Notes on a helical minibinder against a Tat pathway signal sequence protein

The surface considered here is a mixed one. Part of it is helical and greasy, part is a short strand with a charged edge, and loops rich in charged residues join them. It belongs to a bacterial protein annotated as a Tat pathway signal sequence; the Tat pathway exports folded proteins across the inner membrane. The sequence may be one domain of that protein.

Target sequence: MSRAPFTRRTLLLAGALLATGSQAAPARLDRAQSQRFRDWMTLLIHAQIERGPTPRWTHRDCAGLVRFAVAESLREHDLAWRRANGLLGMRLPADLDTGSTQPLRHAWRRADGTRDAFVGALELVQENTRPVARQLTQAVAGDLLFYDFGDEQHLMVWMGRYIAYHTGRIEAHDNGLRAVRADQLLGWKDTRWRPSDDNPNFSGVHRLAFLA

The binder is a 93-residue minibinder built from helices.

Starting binder sequence: MSEKMRKLLKNLREAIEELIKELENEGKKSFADDLKFLLSRLKKLEEKGDEEGTVKEIKSVIRQIIAYAREQLGDSSENITKVIARAKALLVN

A model of the two together, with the target as the first chain:
């Protein structure tokens, strides 16, 4: 008579293999395309910080910055676009493969299963990212720092050497864009914004689901 | 869905078809193909008509159409402007 622990362990191993084989991945960029995307995203966000928000960006808030940067990274970067964005003569990343980007462009997943050009911060994270870690040491450029305060949410972008975000406020002499170092943010007196394990408002580092 | 919405959808589809022809004549095949995909999606949803959630899904496709059209802002085409205007008319209802 076979013992239940042995039989149960054998079934669990078989079940784990079957479960692994049943997971169909959504459309994703491969490793090389993902790195090109990260290079574009950080270049474009950096340009918004240095030169101010482009007129093509209409939703001036934390999620709007992310939606804009993703859409601009996934499009073709032809000469007309480069001229309009002040990027002629600059060394730029290679463009992404259009076959890989087409299903991702302006196609944010919503909780109801539809695809839309617009999502708010909560649905952006819940439906379009995977969790990576709660520690910044695991973040790579283009990853998102997500804060959930219950009634409101906030997103910041890990740029590799700094953190970029939009405050959601625009004033006569303040376009709302921010660039801060991680050590500066960790040292803020207002601890609600600390990207660390001991902050209950910090959900963690999240990666766009289409990235490798 | 209402008769007014069906008429507005027809007007939008006709503007998209004109824009697709213009884009193909200009050699902008990738953008034209994206609009053909969205137009096909829109037509399929219109056939569903009164099913629950169809209007919401139509409006999501319309927002995608606007997003694609706005990527061409440097090309001040009358047809691009027309598509955006007709798409926005559907979103106010």
């Amino acid at each position: 008579m076979s013992r239940a622990p042995f039989t149960r362990r054998t079934l669990l191993l078989a079940g784990a293999l079957l479960a692994t084989g049943s997971q169909a991945a959504p459309a994703r960029l491969d490793r090389a395309q993902s790195q090109r995307f990260r290079d574009w995203m950080t270049l474009l966000i950096h340009a918004q910080i240095e030169r101010g928000p482009t007129p093509r960006w209409t939703h001036r808030d934390c999620a709007g910055l992310v939606r804009f940067a993703v859409a601009e990274s996934l499009r073709e970067h032809d000469l007309a676009w480069r001229r309009a964005n002040g990027l002629l003569g600059m060394r730029l990343p290679a463009d992404l493969d259009t076959g890989s980007t087409q299903p991702l462009r302006h196609a944010w997943r919503r909780a109801d299963g539809t695809r839309d050009a617009f999502v708010g911060a909560l649905e952006l994270v819940q439906e379009n990212t995977r969790p990576v870690a709660r520690q910044l040491t695991q973040a790579v450029a283009g990853d998102l720092l997500f804060y959930d305060f219950g009634d409101e949410q906030h997103l910041m972008v890990w740029m590799g050497r700094y953190i970029a975000y939009h405050t959601g406020r625009i004033e006569a002499h303040d376009n709302g864009l921010r660039a801060v170092r991680a050590d500066q943010l960790l040292g803020w007196k207002d601890t609600r914004w600390r990207p660390s394990d001991d902050n209950p408002n910090f959900s963690g580092v999240h990666r766009l689901a289409f990235l490798a | 869905m209402s008769e007014k919405m069906r008429k507005l959808l027809k007007n939008l589809r006709e503007a998209i078809e004109e824009l697709i022809k213009e884009l193909e004549n200009e050699g902008k095949k990738s953008f034209a193909d994206d609009l053909k995909f969205l137009l096909s999606r829109l037509k399929k949803l219109e056939e569903k008509g009164d099913e629950e959630g169809t209007v919401k899904e139509i409006k999501s496709v319309i927002r995608q159409i606007i997003a694609y059209a706005r990527e061409q802002l440097g090309d001040s085409s009358e047809n691009i402007t027309k598509v955006i205007a007709r798409a926005k008319a559907l979103l106010v209802n």

On the target, helices supply A71, E72, A80, W81, A84, Q102 and P103. The strand supplies T114, R115 and D116, and the loops supply R75, E76, D78, R105, H106, A107, D112 and A117. Acids and bases therefore sit close together, with a small hydrophobic patch around W81.

The starting binder meets this surface mostly through its helix 3. There K56 pairs with target D112, S60 and R63 reach D116, and Q64, A67, Y68 and E71 gather around R105 and H106. From helix 2, D34 bonds to Q102 and R105. Every structure and every binding outcome below comes from a structure prediction model, and nothing has been measured in a laboratory. Each step changes the current lead, meaning the best design so far, and a mutation is carried forward only if the predicted result improves.

Step 1. D34Y/R63K, binder against the target: predicted to be about level with the current lead, which stays as the starting design. In the lead, D34 on helix 2 has a hydrogen bond to Q102 and a salt bridge with R105, while R63 on helix 3 pairs with D116. In the variant the binder sits differently: Y34 lies against H59 and F118, and K63 only grazes I170, E171 and A172. Because the whole pose moves, the near tie says little about either residue in its original place.

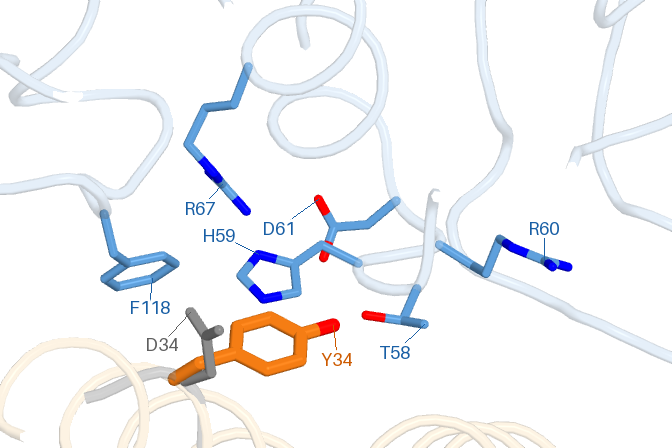
Close-up of D34Y, with the old binder laid onto the new pose, near target residues H59, R60 and F118; the old side chain is gray, the new one orange and the target's residues blue. Throughout, dashed lines are the polar contacts of just the one model drawn; the text counts only contacts that most of the models share.

Step 2. By the model's reckoning, the K56S variant is a weaker binder than the current lead, so K56 stays. This helix 3 lysine forms a salt bridge with target D112. With serine, the model settles on no reliable pose, so there are no new contacts to read. A likely reason is charge: serine is short and neutral, and cannot replace a salt bridge to an acid.

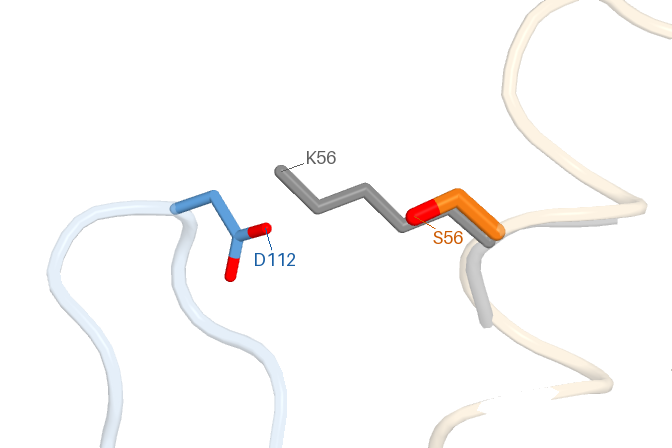
Close-up of K56S, with the variant laid onto the earlier design's pose, near target residue D112.

Step 3. Carrying Y68T, the binder forms a predicted interaction with the target that is far stronger than that of the current lead, and Y68T is carried forward. Y68, on helix 3, bonds through its side chain to the backbone of R105 and lies against R105 and H106. T68 keeps only a light touch on H106. The pose shifts: D33 gains a backbone hydrogen bond to Q102, and F37 now rests on Q102 and P103. In exchange, K56 loses D112, S60 loses its bond to D116, and Q64 loses its bond to the backbone of H106. Perhaps the smaller side chain lets helix 2 share the work.

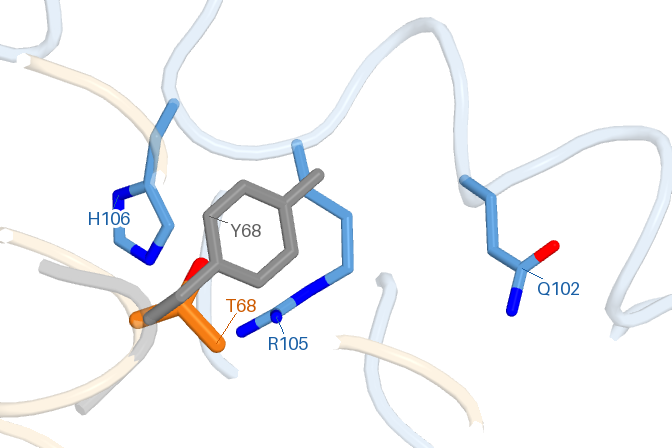
Close-up of Y68T near target residues Q102, R105 and H106.

Step 4. Binding verdict for Q64T/L73F in the binder: much worse, as predicted, and the current lead is kept. Q64 on helix 3 lies against H106, and L73, in the loop after that helix, nestles among R56, W81 and A84. The variant gives no dependable pose. Threonine is shorter than glutamine and phenylalanine bulkier than leucine, so either swap could upset the fit, but the pair cannot be separated.

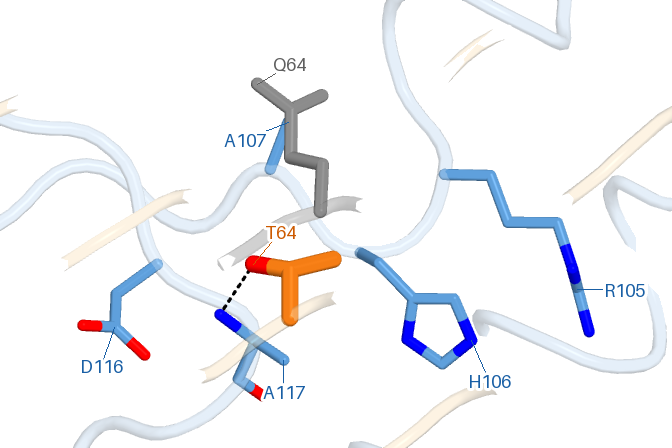
Close-up of Q64T near target residues R105, H106 and D116.

Step 5. As far as binding the target goes, F31L is predicted to be detrimental, and F31 stays in the lead. This helix 2 residue has no steady target contact as phenylalanine or as leucine. The changes come elsewhere. D34 now lies against R105, K56 regains its salt bridge with D112, and Q64 bonds to the backbone of H106, but F37 leaves P103 and S60 loses its bond to the backbone of R115. With gains and losses both present, the contacts do not explain the drop.

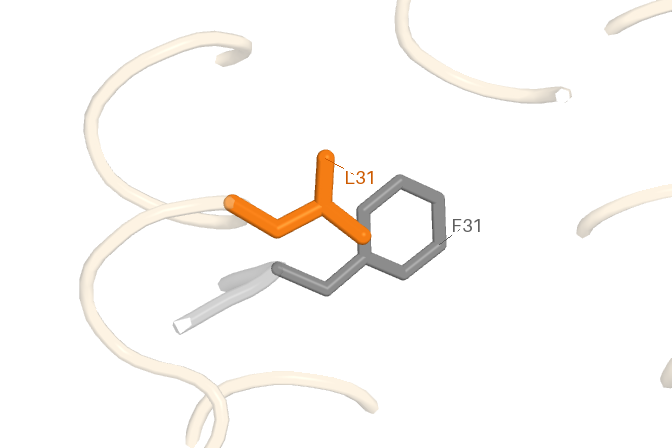
Close-up of F31L, where no target residue is close enough to be drawn.

Step 6. F31L/F37Y, binder against the target: a predicted improvement on the current lead, so both mutations are carried forward. L31 comes only marginally near R75. Y37, also on helix 2, covers Q102 and P103 just as F37 does, and S30 gains a side-chain hydrogen bond to the backbone of E76. Since F31L alone does worse against this same lead, the gain depends on adding F37Y. Tyrosine keeps the aromatic ring and adds a polar hydroxyl, which may suit a spot shared by a proline and a glutamine.

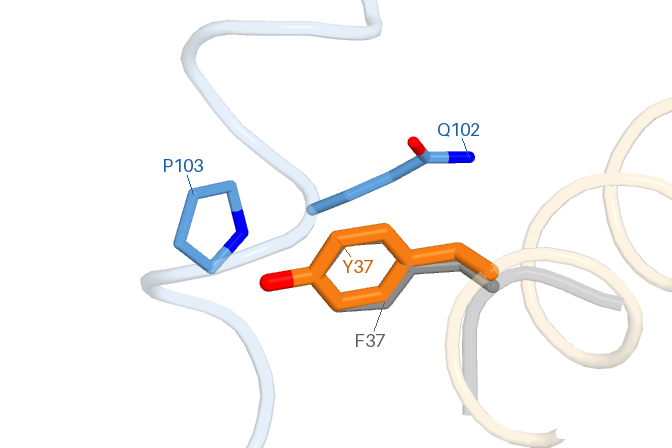
Close-up of F37Y near target residues Q102 and P103.

Step 7. By the model's reckoning, the R63E/E71D variant is a weaker binder than the current lead, which is unchanged. R63 has a salt bridge with D116; E63 still lies against D116, but as an acid beside an acid. D71 keeps the salt bridge with R105 and the hydrogen bond to H106, and adds a backbone bond to R75, though it no longer lies against H106. S30 loses its bonds to E76 and D78. Repulsion at D116 is a plausible cause, but the shorter acid at 71 may contribute.

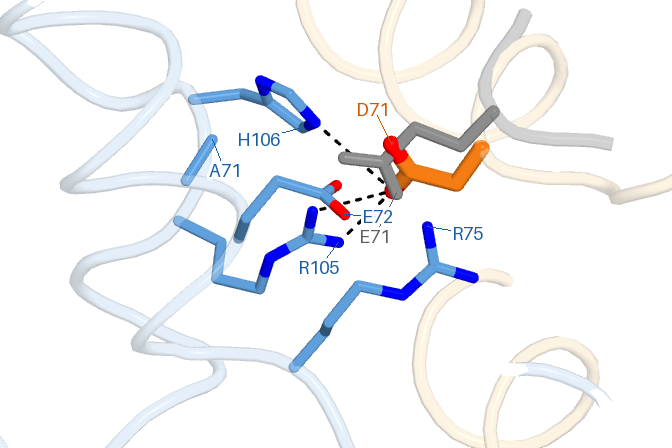
Close-up of E71D near target residues E72, R75, R105 and H106.

Step 8. Carrying R63Y/A67R, the binder forms a predicted interaction with the target that is far weaker than that of the current lead, and neither mutation is kept. R63 pairs with D116 and A67, one turn along helix 3, sits snugly on H106. The variant yields no trustworthy pose. Tyrosine gives up the positive charge that D116 attracts, and arginine puts a long, charged chain where a methyl group fits, so both changes are suspects.

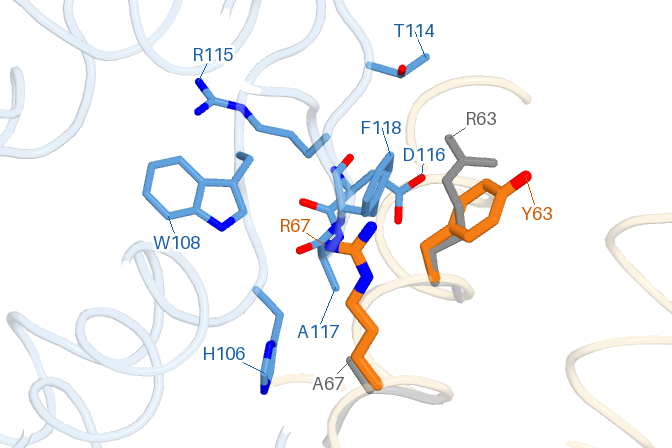
Close-up of A67R and R63Y, with the variant laid onto the earlier design's pose, near target residues H106, R115 and D116.

Step 9. Binding verdict for K29Y/E71V in the binder: worse, by prediction, and the lead stands. K29, on helix 2, brushes D78; Y29 brushes E76 and Q102 instead. The larger change is at 71. Glutamate there pairs with R105, bonds to H106 and lies against R75, whereas V71 rests on R56, W81 and A84 in a different pose. Valine has no charge to offer R105, which may be why the old arrangement is lost, although K29Y could also play a part.

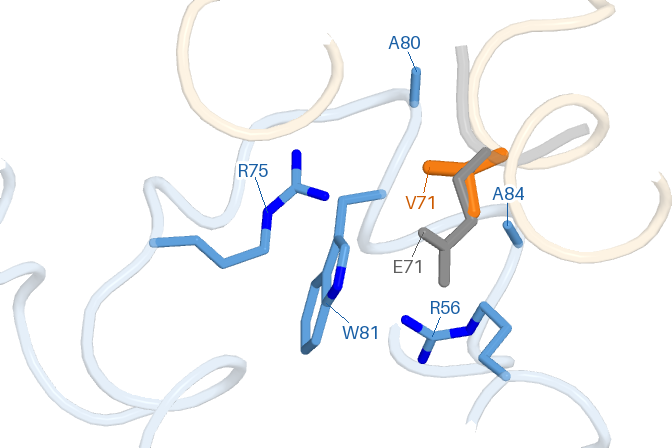
Close-up of E71V, with the old binder laid onto the new pose, near target residues R56, R75, W81 and A84.

Step 10. As far as binding the target goes, R63L/A67N is predicted to be detrimental, and the lead keeps R63 and A67. L63 has no steady contact with the target, so the salt bridge to D116 is gone. N67 leaves H106 and lies against P55, in a different pose. Leucine is uncharged and cannot answer an acid, which fits the loss, but the effect of asparagine is not separated from it.

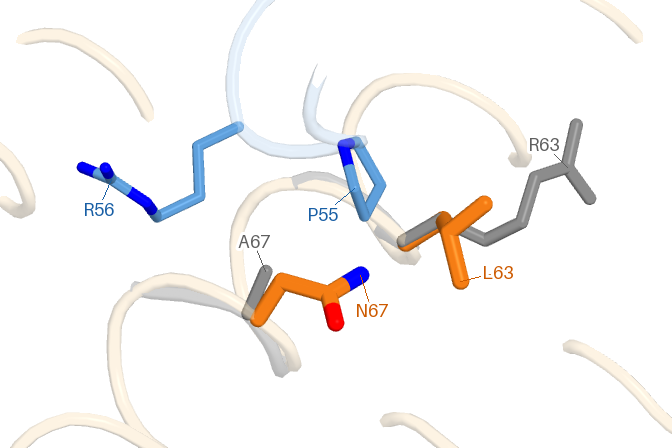
Close-up of R63L and A67N, with the old binder laid onto the new pose, near target residues P55 and R56.

Step 11. A67E, binder against the target: a predicted regression from the current lead, so A67 remains. Here position 67 changes alone. E67 still lies against H106 and also reaches A117, and K56 gains a salt bridge with D112. Over on helix 2, however, S30 loses its bonds to E76 and D78. The longer side chain probably needs more room than alanine does, at the expense of contacts elsewhere.

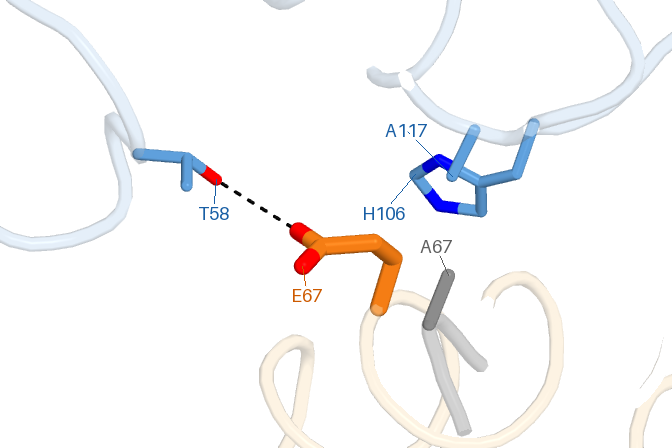
Close-up of A67E near target residues T58, H106 and A117.

Step 12. By the model's reckoning, the M5I variant is about as good a binder as the current lead, and the mutation is not carried forward. M5 is on helix 1, and neither it nor I5 has a steady target contact. The only shift is that L73 rests on A80 rather than W81. One hydrophobic side chain replaces another away from the target, so a flat result is unsurprising.

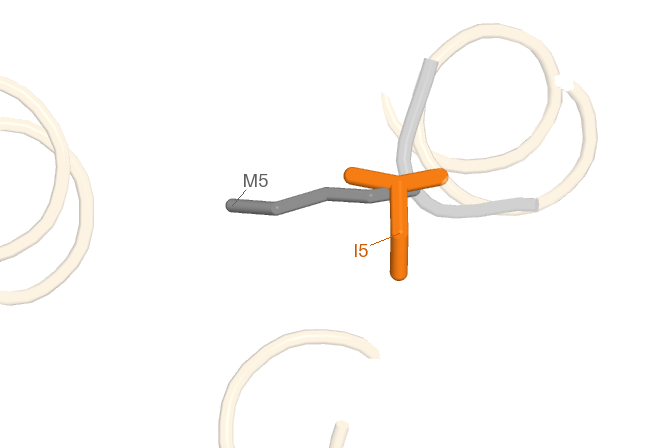
Close-up of M5I, where no target residue is close enough to be drawn.

Step 13. Carrying S30R/D33M, the binder forms a predicted interaction with the target that is far weaker than that of the current lead, which keeps S30 and D33. S30 bonds to E76 through its side chain and to D78 through its backbone; D33 has a backbone bond to Q102, despite sitting near the like-charged E76. Neither R30 nor M33 holds a steady contact. The pose shifts, and K56 and Q64 lose hydrogen bonds on helix 3 as well. Arginine's bulk may be what serine's small slot cannot take, but methionine changes at the same time.

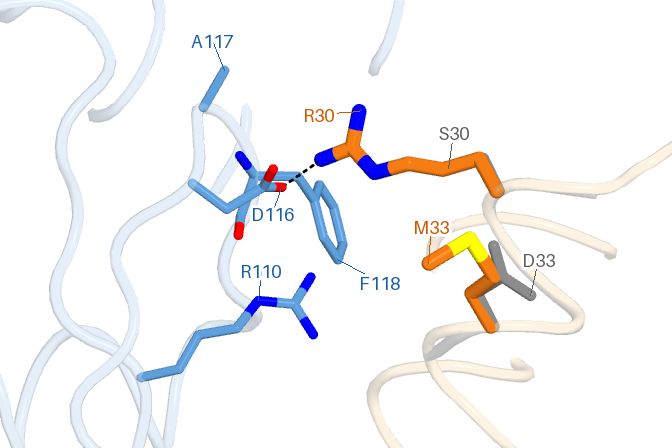
Close-up of S30R and D33M, with the old binder laid onto the new pose, near target residues R110, D116 and F118.

Step 14. Binding verdict for K28Q/S76K in the binder: improved, according to the prediction, and both mutations are carried forward. K28 lies in the loop before helix 2 and has no steady contact; Q28 comes lightly near D78 and A80. Position 76, in the loop after helix 3, touches nothing before or after. S30 gains a side-chain hydrogen bond to D78, and L73 moves from W81 to A80. The contacts explain the gain only in part, and the two mutations are not tested apart.

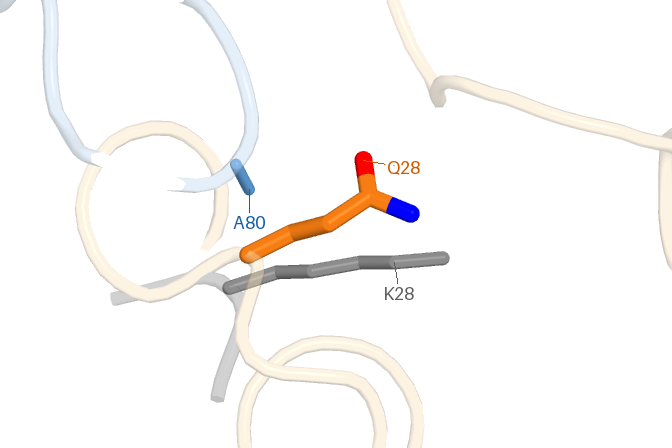
Close-up of K28Q near target residue A80.

Step 15. As far as binding the target goes, Y37F/E71R is predicted to be strongly detrimental, and the lead keeps Y37 and E71. Y37 covers Q102 and P103, while E71 pairs with R105 and bonds to H106. No firm pose emerges for the variant. R71 would set a positive charge against R105, a likely source of trouble, but losing the tyrosine hydroxyl may matter too.

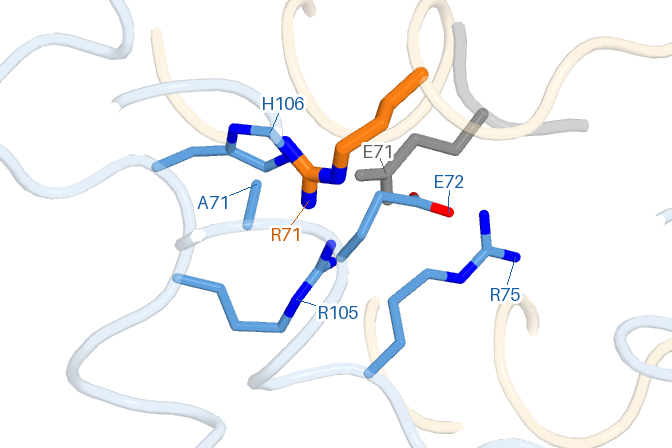
Close-up of E71R, with the variant laid onto the earlier design's pose, near target residues E72, R75, R105 and H106.

Step 16. Q28D/S30D, binder against the target: a large predicted regression from the current lead, so Q28 and S30 stay. D28 sits near D78, acid against acid. D30 gains a salt bridge with R75 and keeps a bond to the backbone of E76, but it also brings its charge close to E76 and loses its bonds to D78. D34 loses its bond to Q102. Added negative charge beside E76 and D78 probably outweighs the new salt bridge, though the two mutations share the result.

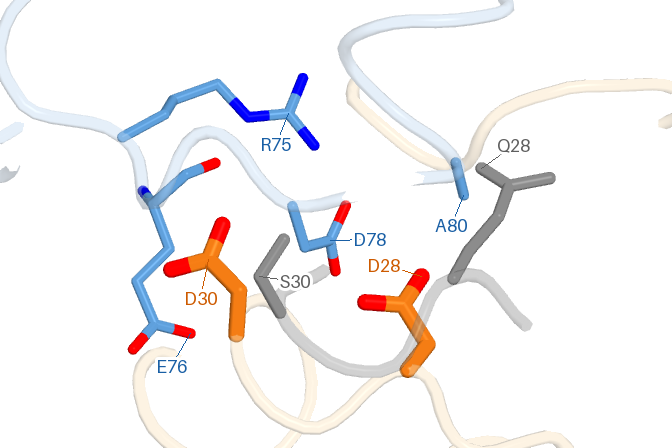
Close-up of S30D and Q28D near target residues R75, E76, D78 and A80.

The best design overall is therefore the lead from step 14. It differs from the start by K28Q, F31L, F37Y, Y68T and S76K, and is predicted to bind far better than the starting design.

Final binder sequence: MSEKMRKLLKNLREAIEELIKELENEGQKSLADDLKYLLSRLKKLEEKGDEEGTVKEIKSVIRQIIATAREQLGDKSENITKVIARAKALLVN

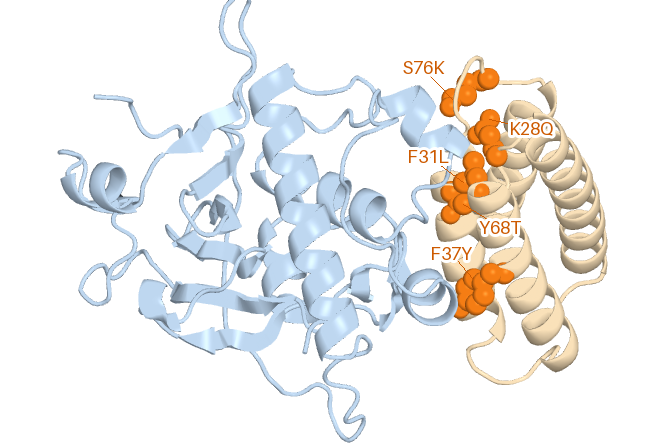
The whole final complex, with the target in pale blue, the binder in pale orange, and the side chains that differ from the start as orange spheres.

What this target wants from a binder, as far as the predictions go, is two helices working together. On helix 2, the predictions favor a small, polar, uncharged residue at 30, where serine bonds to E76 and D78; arginine and aspartate there both come with large losses, each alongside a second mutation. D33 and D34 hold Q102, and D34 also pairs with R105. At 37 an aromatic ring suits Q102 and P103, with tyrosine favored over phenylalanine when L31 is present.

On helix 3, a positive residue at 56 suits the stretch around D112, and serine there does worse in the starting design. Arginine at 63 matches D116; glutamate, tyrosine and leucine all appear in weaker variants, though never alone. Position 67 wants to stay small against H106, and glutamate by itself is enough to weaken the prediction. Position 68 favors threonine over tyrosine, the clearest single gain. Glutamate at 71 answers R105 and H106, and aspartate, valine and arginine all accompany losses, again in pairs. Q64 and L73 also belong to the interface, but their one test is shared.

The things to avoid follow from this: acids facing E76, D78 or D116, a positive charge facing R105, and bulk at 67 or 68. Contacts alone are not a full guide, since F31L weakens the prediction without touching the target, and Y68T improves it while giving contacts up.